An arginine on a surface loop marks this site on phosphofructokinase, a sugar-phosphorylating enzyme, here from Pseudomonadota. It sits beside exposed strand edges and a patch of hydrophobic side chains. All structures and outcomes described here are computed, and none rests on a binding measurement.

Target sequence: MTQRIVTVTLNPAIDMTVGLDRLERGHVNLGRSVTHQAGGKGVNVAGCLADWQVPVVATGLLGEANTELFEALFARKGVADGFCRVPGTNRTNIKISDQSDGQTTDINLPGITAAPADLDAVCERVDAVADVAGIALCGSLAGGLPADTYVRLLARLNRRGARTLLDTSGAPLTHALAAPREALPTAIKPNRHELELWAGRPLPALQDVVDAARGIHARGVAQVIVSLGEQGALFVTGEGIWQASLPPVRAASTVGAGDAMVAGVLAGWHAGASTEETVRLSVAFAACKLQRIGPHLPPPQQVRERAAAVHMQRVA

Starting design, a 64-residue minibinder: DDEDETVEIRISPADPDELDDEDLEDGEVYQIDINIRSRNGVEHITAIAVEDDDGLRARAVRRR

Predicted structure:
């Protein structure tokens, strides 16, 4: 019996990476290389899961004017396309890679606009998927969607009994974490800044981060995963609190490392893995993703080798 | 992915009054001009963006 993972992307993007020798403001800069990748957090998660050979259905809202890169990605990776098509053009996120200092400058263009009826259609598509082990709701909201959109989705989707993971930021995250228990996700993956927004204060020390994540857990979020950049991630669960990391590596791109970590959590859920195994896999996915552009993991053997090398430390 | 595609990017200061957001007090405002040339033709993107610690966020975009 093969269970599936469902991803929900409400504001997909095309990631346009432009390589430059040096970005000089005030001047015309000629890109030395240009690549286009289908993107958006849930799309990246689905791509990584497919590389890990997990059956995945990608759902959400997809602008009908420029679907080709998404359709090609889904066909190449065997991702089932459950997107609702809507009028409009999916946004382009331009990633300027400055070779002189290794910095990336993001230019985030606007994309599709959605209406409440579009959310009903998304829910119907998700409800039609049988044998779901987990549902990931990822990313920003399309224009026109209210800040409590994820609260409404989670209230409906949690009734299925499948585990849910929310990875968002800003006002949508604030609303989601203030929701009644029945509309809370099973898991979230904030970074430090997102956690500070929820806590309403700076979290300079690791213990401050631990305390804030425990607060979210106590409200009913069973797994709180805090991404810590080079220091790895903090996992707050009912079974314990761990910090997990791998030695630093030079990154090809930092884009999508958090999405890969989400994919690792969902891969662990799909496999029925222990919490420790899920933590190792999540950190390994993120580390492997840092070395690639686009929603791609290396072959599973390489990921397993990285997972075995993860350093885990019980914090509490 | 398209080897024939070329991109030119210019980021220059812009007047905050070009944005229709009366509460915009933080960050610097920039005009971003992007010219994309491919086999399918030329696309011009002009955006007005706000820069903060997380990068440039476009608020007004025109495509041609």
């Amino acid at each position: 019996m093969t269970q599936r993972i469902v991803t929900v992307t409400l504001n997909p993007a095309i990631d346009m990476t432009v390589g430059l020798d040096r970005l000089e403001r005030g001047h015309v800069n000629l890109g030395r290389s240009v690549t286009h990748q289908a993107g958006g957090k849930g799309v990246n998660v689905a791509g990584c899961l497919a590389d890990w050979q997990v059956p995945v259905v990608a759902t959400g809202l997809l602008g009908e004017a420029n679907t080709e890169l998404f359709e090609a990605l889904f066909a190449r990776k065997g991702v089932a396309d459950g997107f609702c098509r809507v009028p409009g053009t999916n946004r382009t996120n331009i990633k300027i890679s400055d070779q002189s200092d290794g910095q990336t400058t993001d230019i985030n263009l606007p994309g599709i606009t959605a209406a409440p009826a579009d959310l009903d259609a998304v829910c119907e598509r998700v409800d039609a998927v049988a044998d779901v082990a987990g549902i990931a709701l990822c990313g920003s909201l399309a224009g026109g969607l209210p800040a409590d959109t994820y609260v409404r989705l989670l209230a409906r989707l949690n009734r299925r009994g499948a585990r849910t993971l929310l990875d968002t930021s800003g006002a949508p995250l604030t609303h989601a974490l203030a929701a009644p228990r029945e509309a809370l996700p099973t898991a979230i993956k904030p970074n430090r800044h997102e956690l500070e927004l929820w806590a309403g204060r700076p979290l300079p020390a690791l213990q401050d981060v631990v305390d804030a994540a425990r607060g979210i857990h106590a409200r009913g979020v069973a797994q709180v995963i805090v991404s810590l950049g080079e220091q790895g991630a903090l996992f707050v669960t009912g079974e314990g609190i761990w910090q997990a990391s791998l030695p630093p590596v030079r990154a090809a791109s930092t884009v999508g490392a958090g999405d890969a970590m989400v994919a690792g959590v969902l891969a662990g859920w799909h496999a029925g893995a222990s919490t420790e195994e899920t933590v190792r896999l999540s950190v390994a996915f993120a580390a492997c993703k840092l070395q690639r552009i686009g929603p791609h993991l290396p072959p599973p053997q390489q990921v397993r080798e990285r997972a075995a090398a993860v350093h885990m430390q019980r914090v509490a | 992915d398209d080897e024939d595609e070329t991109v030119e990017i210019r980021i220059s200061p812009a007047d905050p009054d070009e944005l229709d957001d009366e509460d915009l007090e933080d960050g610097e405002v920039y005009q971003i001009d992007i010219n994309i040339r491919s086999r399918n033709g030329v696309e011009h993107i002009t955006a007005i963006a706000v820069e903060d610690d997380d990068g440039l966020r476009a608020r007004a975009v025109r495509r041609r």

The starting binder uses its first strand (V7, I9 and I11) to form backbone hydrogen bonds with target G31, N29 and G26. Its fourth strand (L56 and A58) pairs with target D106 and N108, and its E51 forms a salt bridge with the target arginine, R25. Each candidate is built from the working design, the best so far, and compared with it. Mutated positions always belong to the binder.

## Candidate 1: positions 6 and 10

The mutations are T to E at position 6 and R to K at position 10, both in the first strand. T6 has no steady target contact, while R10 hydrogen-bonds to the backbone of target G26 and rests against H27 and V28. In their presence, predicted binding appears enhanced, and both enter the working design.

E6 also lacks a steady contact. K10 lies against target G26, H27 and V28 without the hydrogen bond, and binder I34 loses contact with target I94. These changes do not explain the gain, and neither mutation can be credited alone.

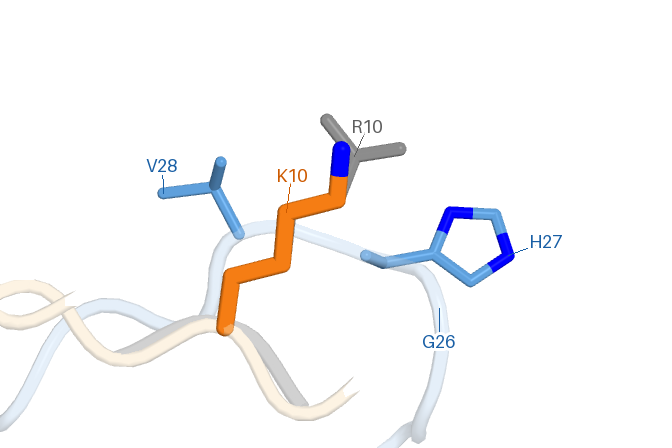
R to K at position 10 near target G26, H27 and V28, with the old side chain gray, the new one orange and target residues blue. These views use one predicted model apiece and draw its polar contacts as dashes; some don't hold up in repeat predictions, and the text doesn't count them.

## Candidate 2: position 56

The mutation is L to F at position 56, in the fourth strand. L56 contacts target I107, and its backbone pairs with D106 and N108. In comparison to the working design, this binder shows a predicted gain in affinity, and F56 is carried forward.

The ring keeps these interactions and also reaches target T105, although binder I9 loses contact with target V18. The broader side chain probably covers the surface beside the paired strands more fully.

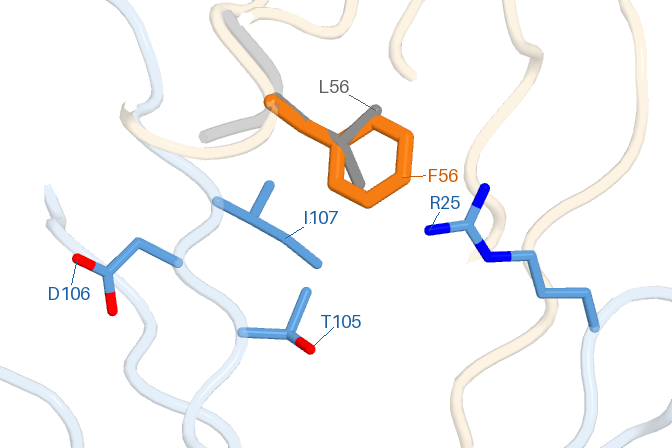
L to F at position 56, with target R25, T105, D106 and I107.

## Candidate 3: positions 55, 61 and 63

The mutations are G to N at position 55, V to Y at position 61 and R to I at position 63. Loop residue G55 grazes target D106. In the fourth strand, V61 rests on target P110 and R63 brushes T89 and L109. The variant is predicted to be the weaker binder and is set aside.

N55 contacts target D106 and hydrogen-bonds to its backbone, Y61 covers L109 and P110, and I63 has no steady partner. The added contacts do not account for the loss. One possibility is that the loop needs glycine's backbone freedom.

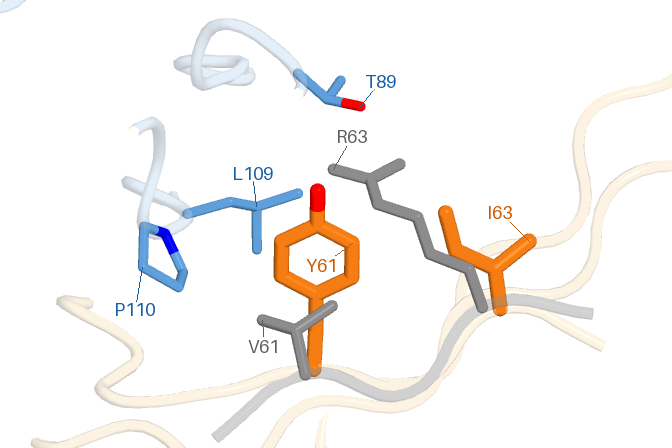
V to Y at position 61 and R to I at position 63, with target T89, L109 and P110.

## Candidate 4: position 1

The mutation is D to N at position 1, a loop residue without steady target contact. Our model suggests that it does not affect recognition of the target, and D1 stays. N1 is equally detached, so the charge here probably matters little.

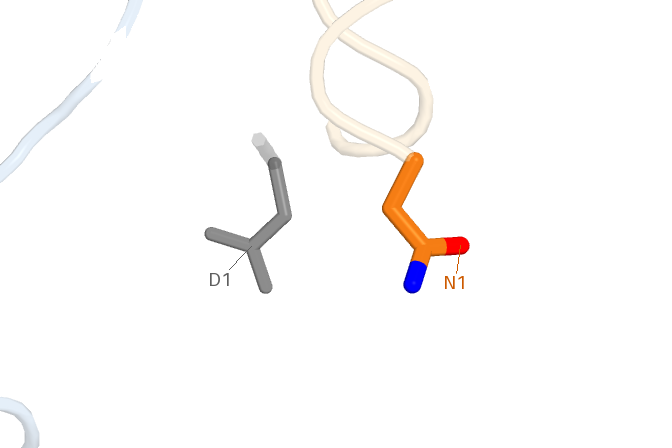
D to N at position 1, with the old binder laid onto the new pose and no target residue near enough to draw.

## Candidate 5: positions 12, 54 and 57

The mutations are S to T at position 12, D to E at position 54 and R to Q at position 57. S12, in the first strand, grazes target G26. Loop residue D54 brushes target D106 and N108, and R57, in the fourth strand, only skims N108. With these mutations, predicted binding appears enhanced, and all three are adopted.

T12 and E54 remain peripheral, but Q57 settles against target N108 and hydrogen-bonds to it. Binder E5 and I11 lose packing against target H36 and L23, respectively. Glutamine's amide is a plausible match for asparagine, though its contribution is not isolated.

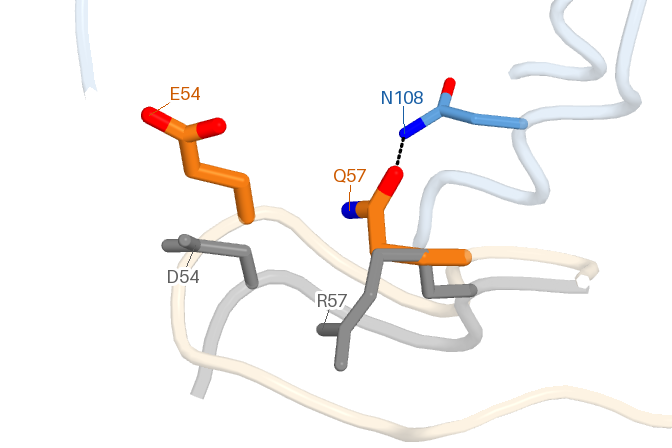
D to E at position 54 and R to Q at position 57, with target N108.

## Candidate 6: position 1

D to N at position 1 returns on the updated working design, where D1 still has no steady partner. The binder shows no predicted change in affinity, and the mutation is not kept. N1 again makes no lasting contact, consistent with a terminus outside the interface.

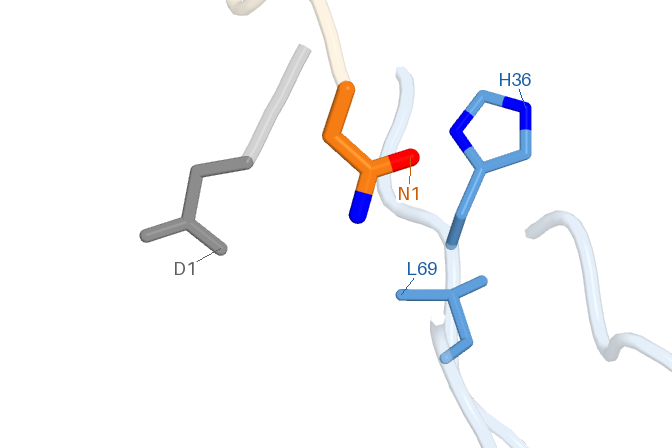
D to N at position 1, with the old binder laid onto the new pose and target H36 and L69 shown.

## Candidate 7: positions 30 and 61

The mutations are Y to S at position 30 and V to T at position 61. Y30, in the second strand, hydrogen-bonds to target R25, and V61 rests on target P110. The resulting variant is expected to be the weaker binder and is dropped.

T61 keeps its contact and binder I11 regains target L23, but S30 has no steady partner. Serine is probably too short to reach R25, which makes it the likelier cause of the loss.

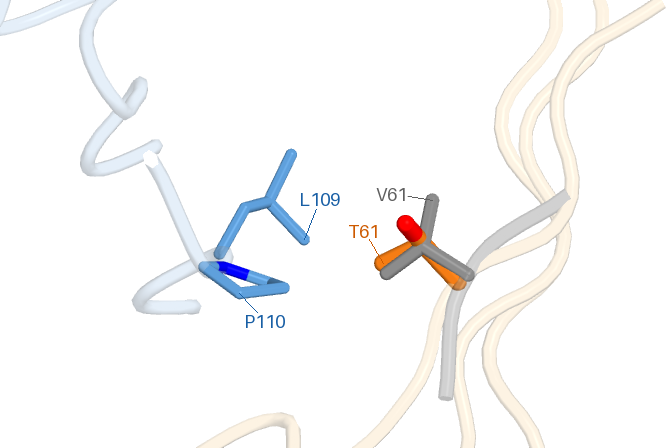
V to T at position 61, with target L109 and P110.

## Candidate 8: positions 8 and 34

The mutations are E to L at position 8 and I to P at position 34. E8, in the first strand, lies against target V28, and I34, in the second, contacts target I94 in the current model. Our model suggests that the pair severely hinders recognition, and the working design stands.

The complex cannot be modelled reliably, so new contacts are unknown. Proline lacks a backbone amide hydrogen and may disrupt the binder's sheet.

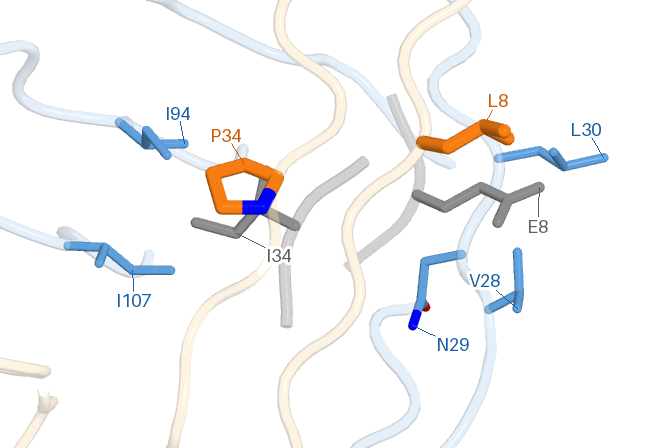
E to L at position 8 and I to P at position 34, with target V28, N29, L30, I94 and I107.

## Candidate 9: position 61

The mutation is V to E at position 61, where valine contacts target P110. In its presence, predicted binding appears unaffected, and V61 stays.

E61 still rests on P110, which binder A58 now also touches. Binder E5 trades packing on target V34 for a backbone hydrogen bond with S33. Tolerance of a charge suggests that position 61 is partly exposed, and that the losses in candidates 3 and 7 may arise elsewhere.

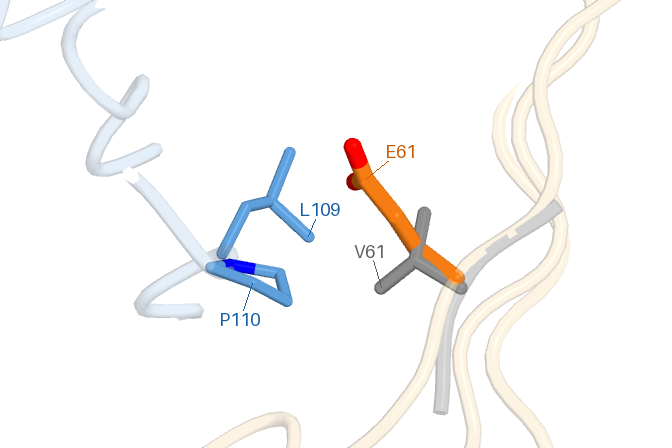
V to E at position 61, with target L109 and P110.

## Candidate 10: positions 30, 45 and 56

The mutations are Y to K at position 30, I to M at position 45 and F to Q at position 56. Y30 hydrogen-bonds to target R25, and I45, in the third strand, grazes target L109. F56 now contacts target R25 as well as T105 and I107, alongside its backbone pairing. Compared with the working design, this binder shows a large predicted loss of affinity and is discarded.

No dependable binding pose emerges. Lysine could repel R25 and glutamine removes an aromatic surface, but the effects cannot be separated.

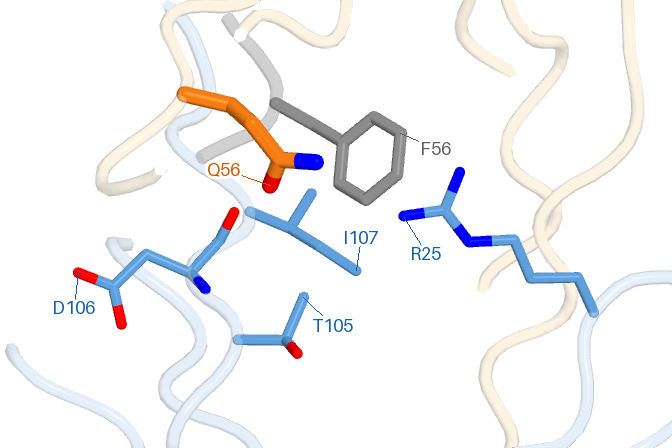
F to Q at position 56, with the variant laid onto the earlier design's pose beside target R25, T105, D106 and I107.

## Candidate 11: positions 3 and 8

The mutations are E to G at position 3 and E to L at position 8. Loop residue E3 has no steady partner, and E8 lies against target V28. The variant is predicted to be neither stronger nor weaker, and neither mutation is kept.

G3 stays detached, L8 contacts target V28 and L30, and binder E5 regains packing on target H36. Leucine's apparent tolerance here points to proline as the problem in candidate 8.

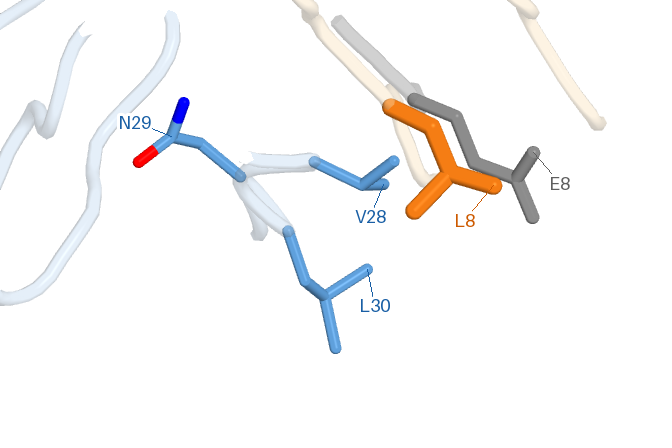
E to L at position 8, with target V28, N29 and L30.

## Candidate 12: positions 54, 56 and 63

The mutations are E to N at position 54, F to A at position 56 and R to L at position 63. E54 brushes target D106 and N108, and R63 brushes L109 and P110. F56 covers target R25, T105 and I107 while pairing with D106 and N108. Our model suggests that the combination greatly hinders recognition, and it is not adopted.

The binder's placement is too uncertain to assign contacts. Loss of the ring, shared with candidate 10, is the likeliest cause, since the other replaced residues are peripheral.

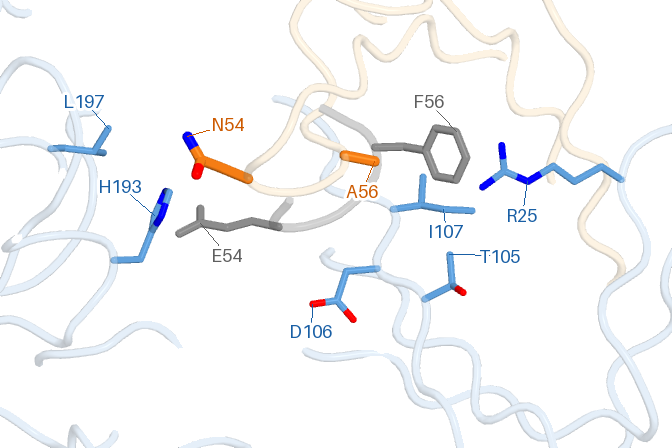
F to A at position 56 and E to N at position 54, with the variant laid onto the earlier design's pose near target R25, T105, D106, I107, H193 and L197.

## Candidate 13: positions 8, 9 and 45

The mutations are E to I at position 8, I to E at position 9 and I to V at position 45. E8 contacts target V28, and I45 grazes L109. I9, in the first strand, hydrogen-bonds through its backbone to target N29 and rests on I96. With these mutations, predicted binding appears sharply diminished, and the working design is retained.

I8 contacts target V28 and L30, V45 has no steady partner, and E9 keeps the contacts of I9. Placing a carboxylate against hydrophobic I96 probably costs hydration without compensation, though this mutation is not tested alone.

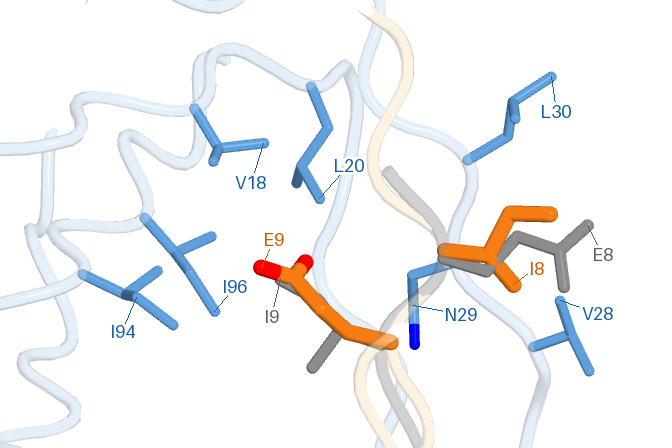
I to E at position 9 and E to I at position 8, with target V18, L20, V28, N29, L30, I94 and I96.

## Candidate 14: position 55

The mutation is G to R at position 55, where the loop grazes target D106. This binder shows a predicted loss of affinity relative to the working design, so G55 stays.

R55 only skims D106, forming no salt bridge, and binder E5 loses contact with target V34. Together with candidate 3, this suggests that the loop favors a backbone shape best suited to glycine.

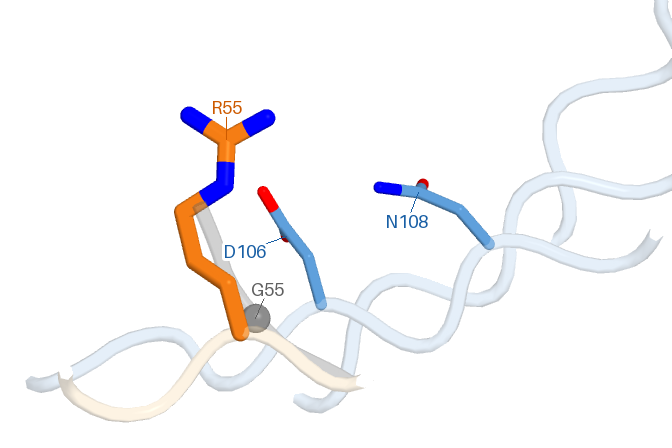
G to R at position 55, with target D106 and N108.

## Candidate 15: positions 51 and 56

The mutations are E to D at position 51 and F to W at position 56. E51, in the third strand, forms the salt bridge with target R25, and F56 lies against R25, T105 and I107. The variant is expected to be the weaker binder and is set aside.

W56 preserves the contacts and backbone pairing of F56. Binder I9, I11 and Y30 gain packing on target V18, L23 and R25, respectively, but D51 has no steady partner. Aspartate appears too short for the salt bridge, although a cost from tryptophan's bulk remains possible.

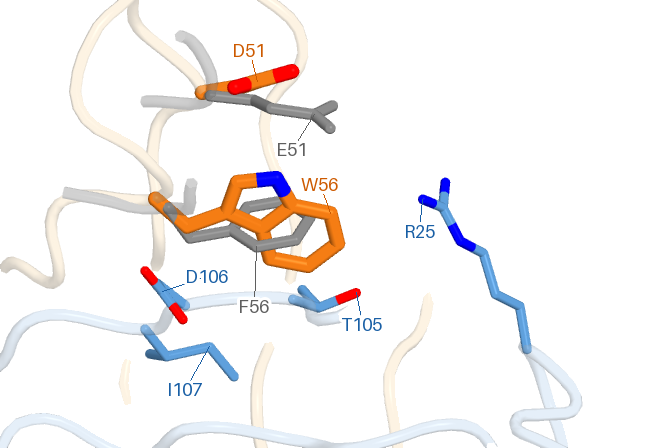
F to W at position 56 and E to D at position 51, with target R25, T105, D106 and I107.

## Candidate 16: positions 6 and 51

The mutations are E to D at position 6 and E to N at position 51. E6 grazes target G31, and E51 pairs with the charge of target R25. Our model suggests that these mutations hinder recognition, and both glutamates stay.

D6 has no steady contact, and N51 merely brushes R25. As in candidate 15, the lost salt bridge is the probable cause.

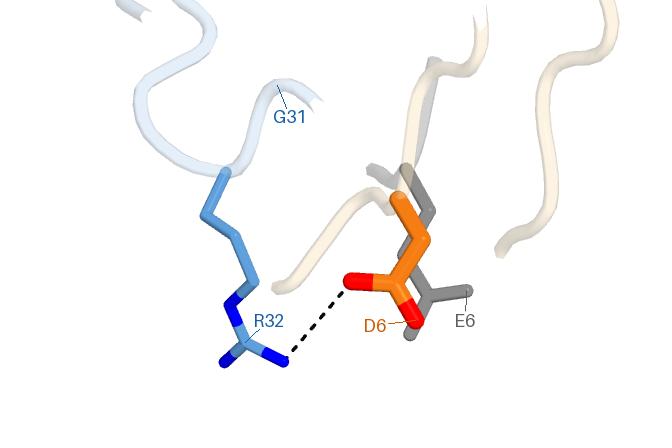
E to D at position 6, with target G31 and R32.

## Candidate 17: position 8

The mutation is E to Q at position 8, which lies against target V28. In its presence, predicted binding appears unaffected, and E8 is retained.

Q8 keeps the contact, while binder D2 and I11 gain packing on target T35 and L23, respectively. As with leucine in candidate 11, removing the charge seems to matter little.

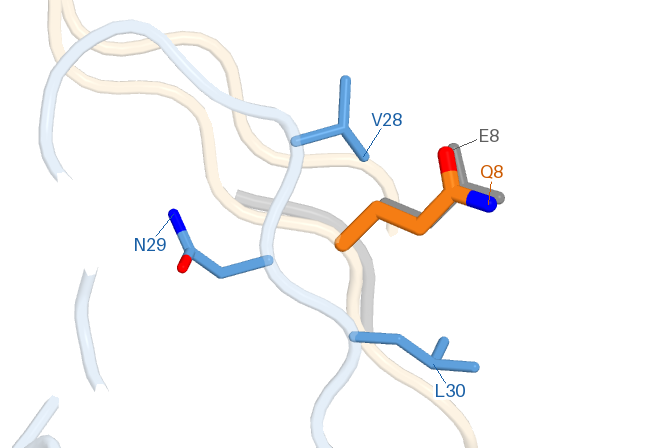
E to Q at position 8, with target V28, N29 and L30.

## Final design and target preferences

Candidate 5 is the best design overall, with a confidently modelled interface and predicted binding far better than the start. It carries E6, K10, T12, E54, F56 and Q57.

Final sequence: DDEDEEVEIKITPADPDELDDEDLEDGEVYQIDINIRSRNGVEHITAIAVEDDEGFQARAVRRR

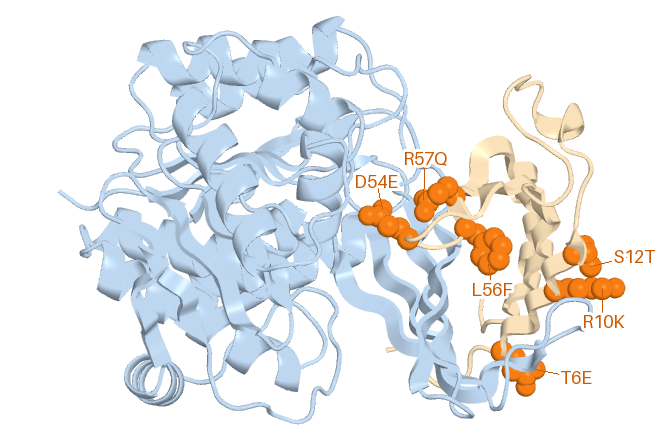
The final complex, with the target pale blue, the binder pale orange and side chains that differ from the start as orange spheres.

The predictions favor a binder that pairs with the target backbone along two stretches: binder positions 7, 9 and 11 with G31, N29 and G26, and positions 56 and 58 with D106 and N108. Hydrophobic side chains appear to suit the surface between them, where binder I9, I32, I34 and I36 meet target I96, I107, I94 and M16, respectively.

Phenylalanine at position 56, against target R25, T105 and I107, is the only improvement shown in isolation. R25 also appears to favor a full-length glutamate at position 51 and a tyrosine at position 30. Glutamine at position 57 plausibly suits target N108, binder D53 hydrogen-bonds to target H193, and glycine is preferred at position 55. Positions 1, 3, 8 and 61 tolerate some variation without predicted benefit.

The predictions argue against replacing G55 and, from combined mutations only, against a charge at position 9, proline at position 34, a small or polar residue at position 56, and changes that break the contacts of positions 30 and 51 with target R25.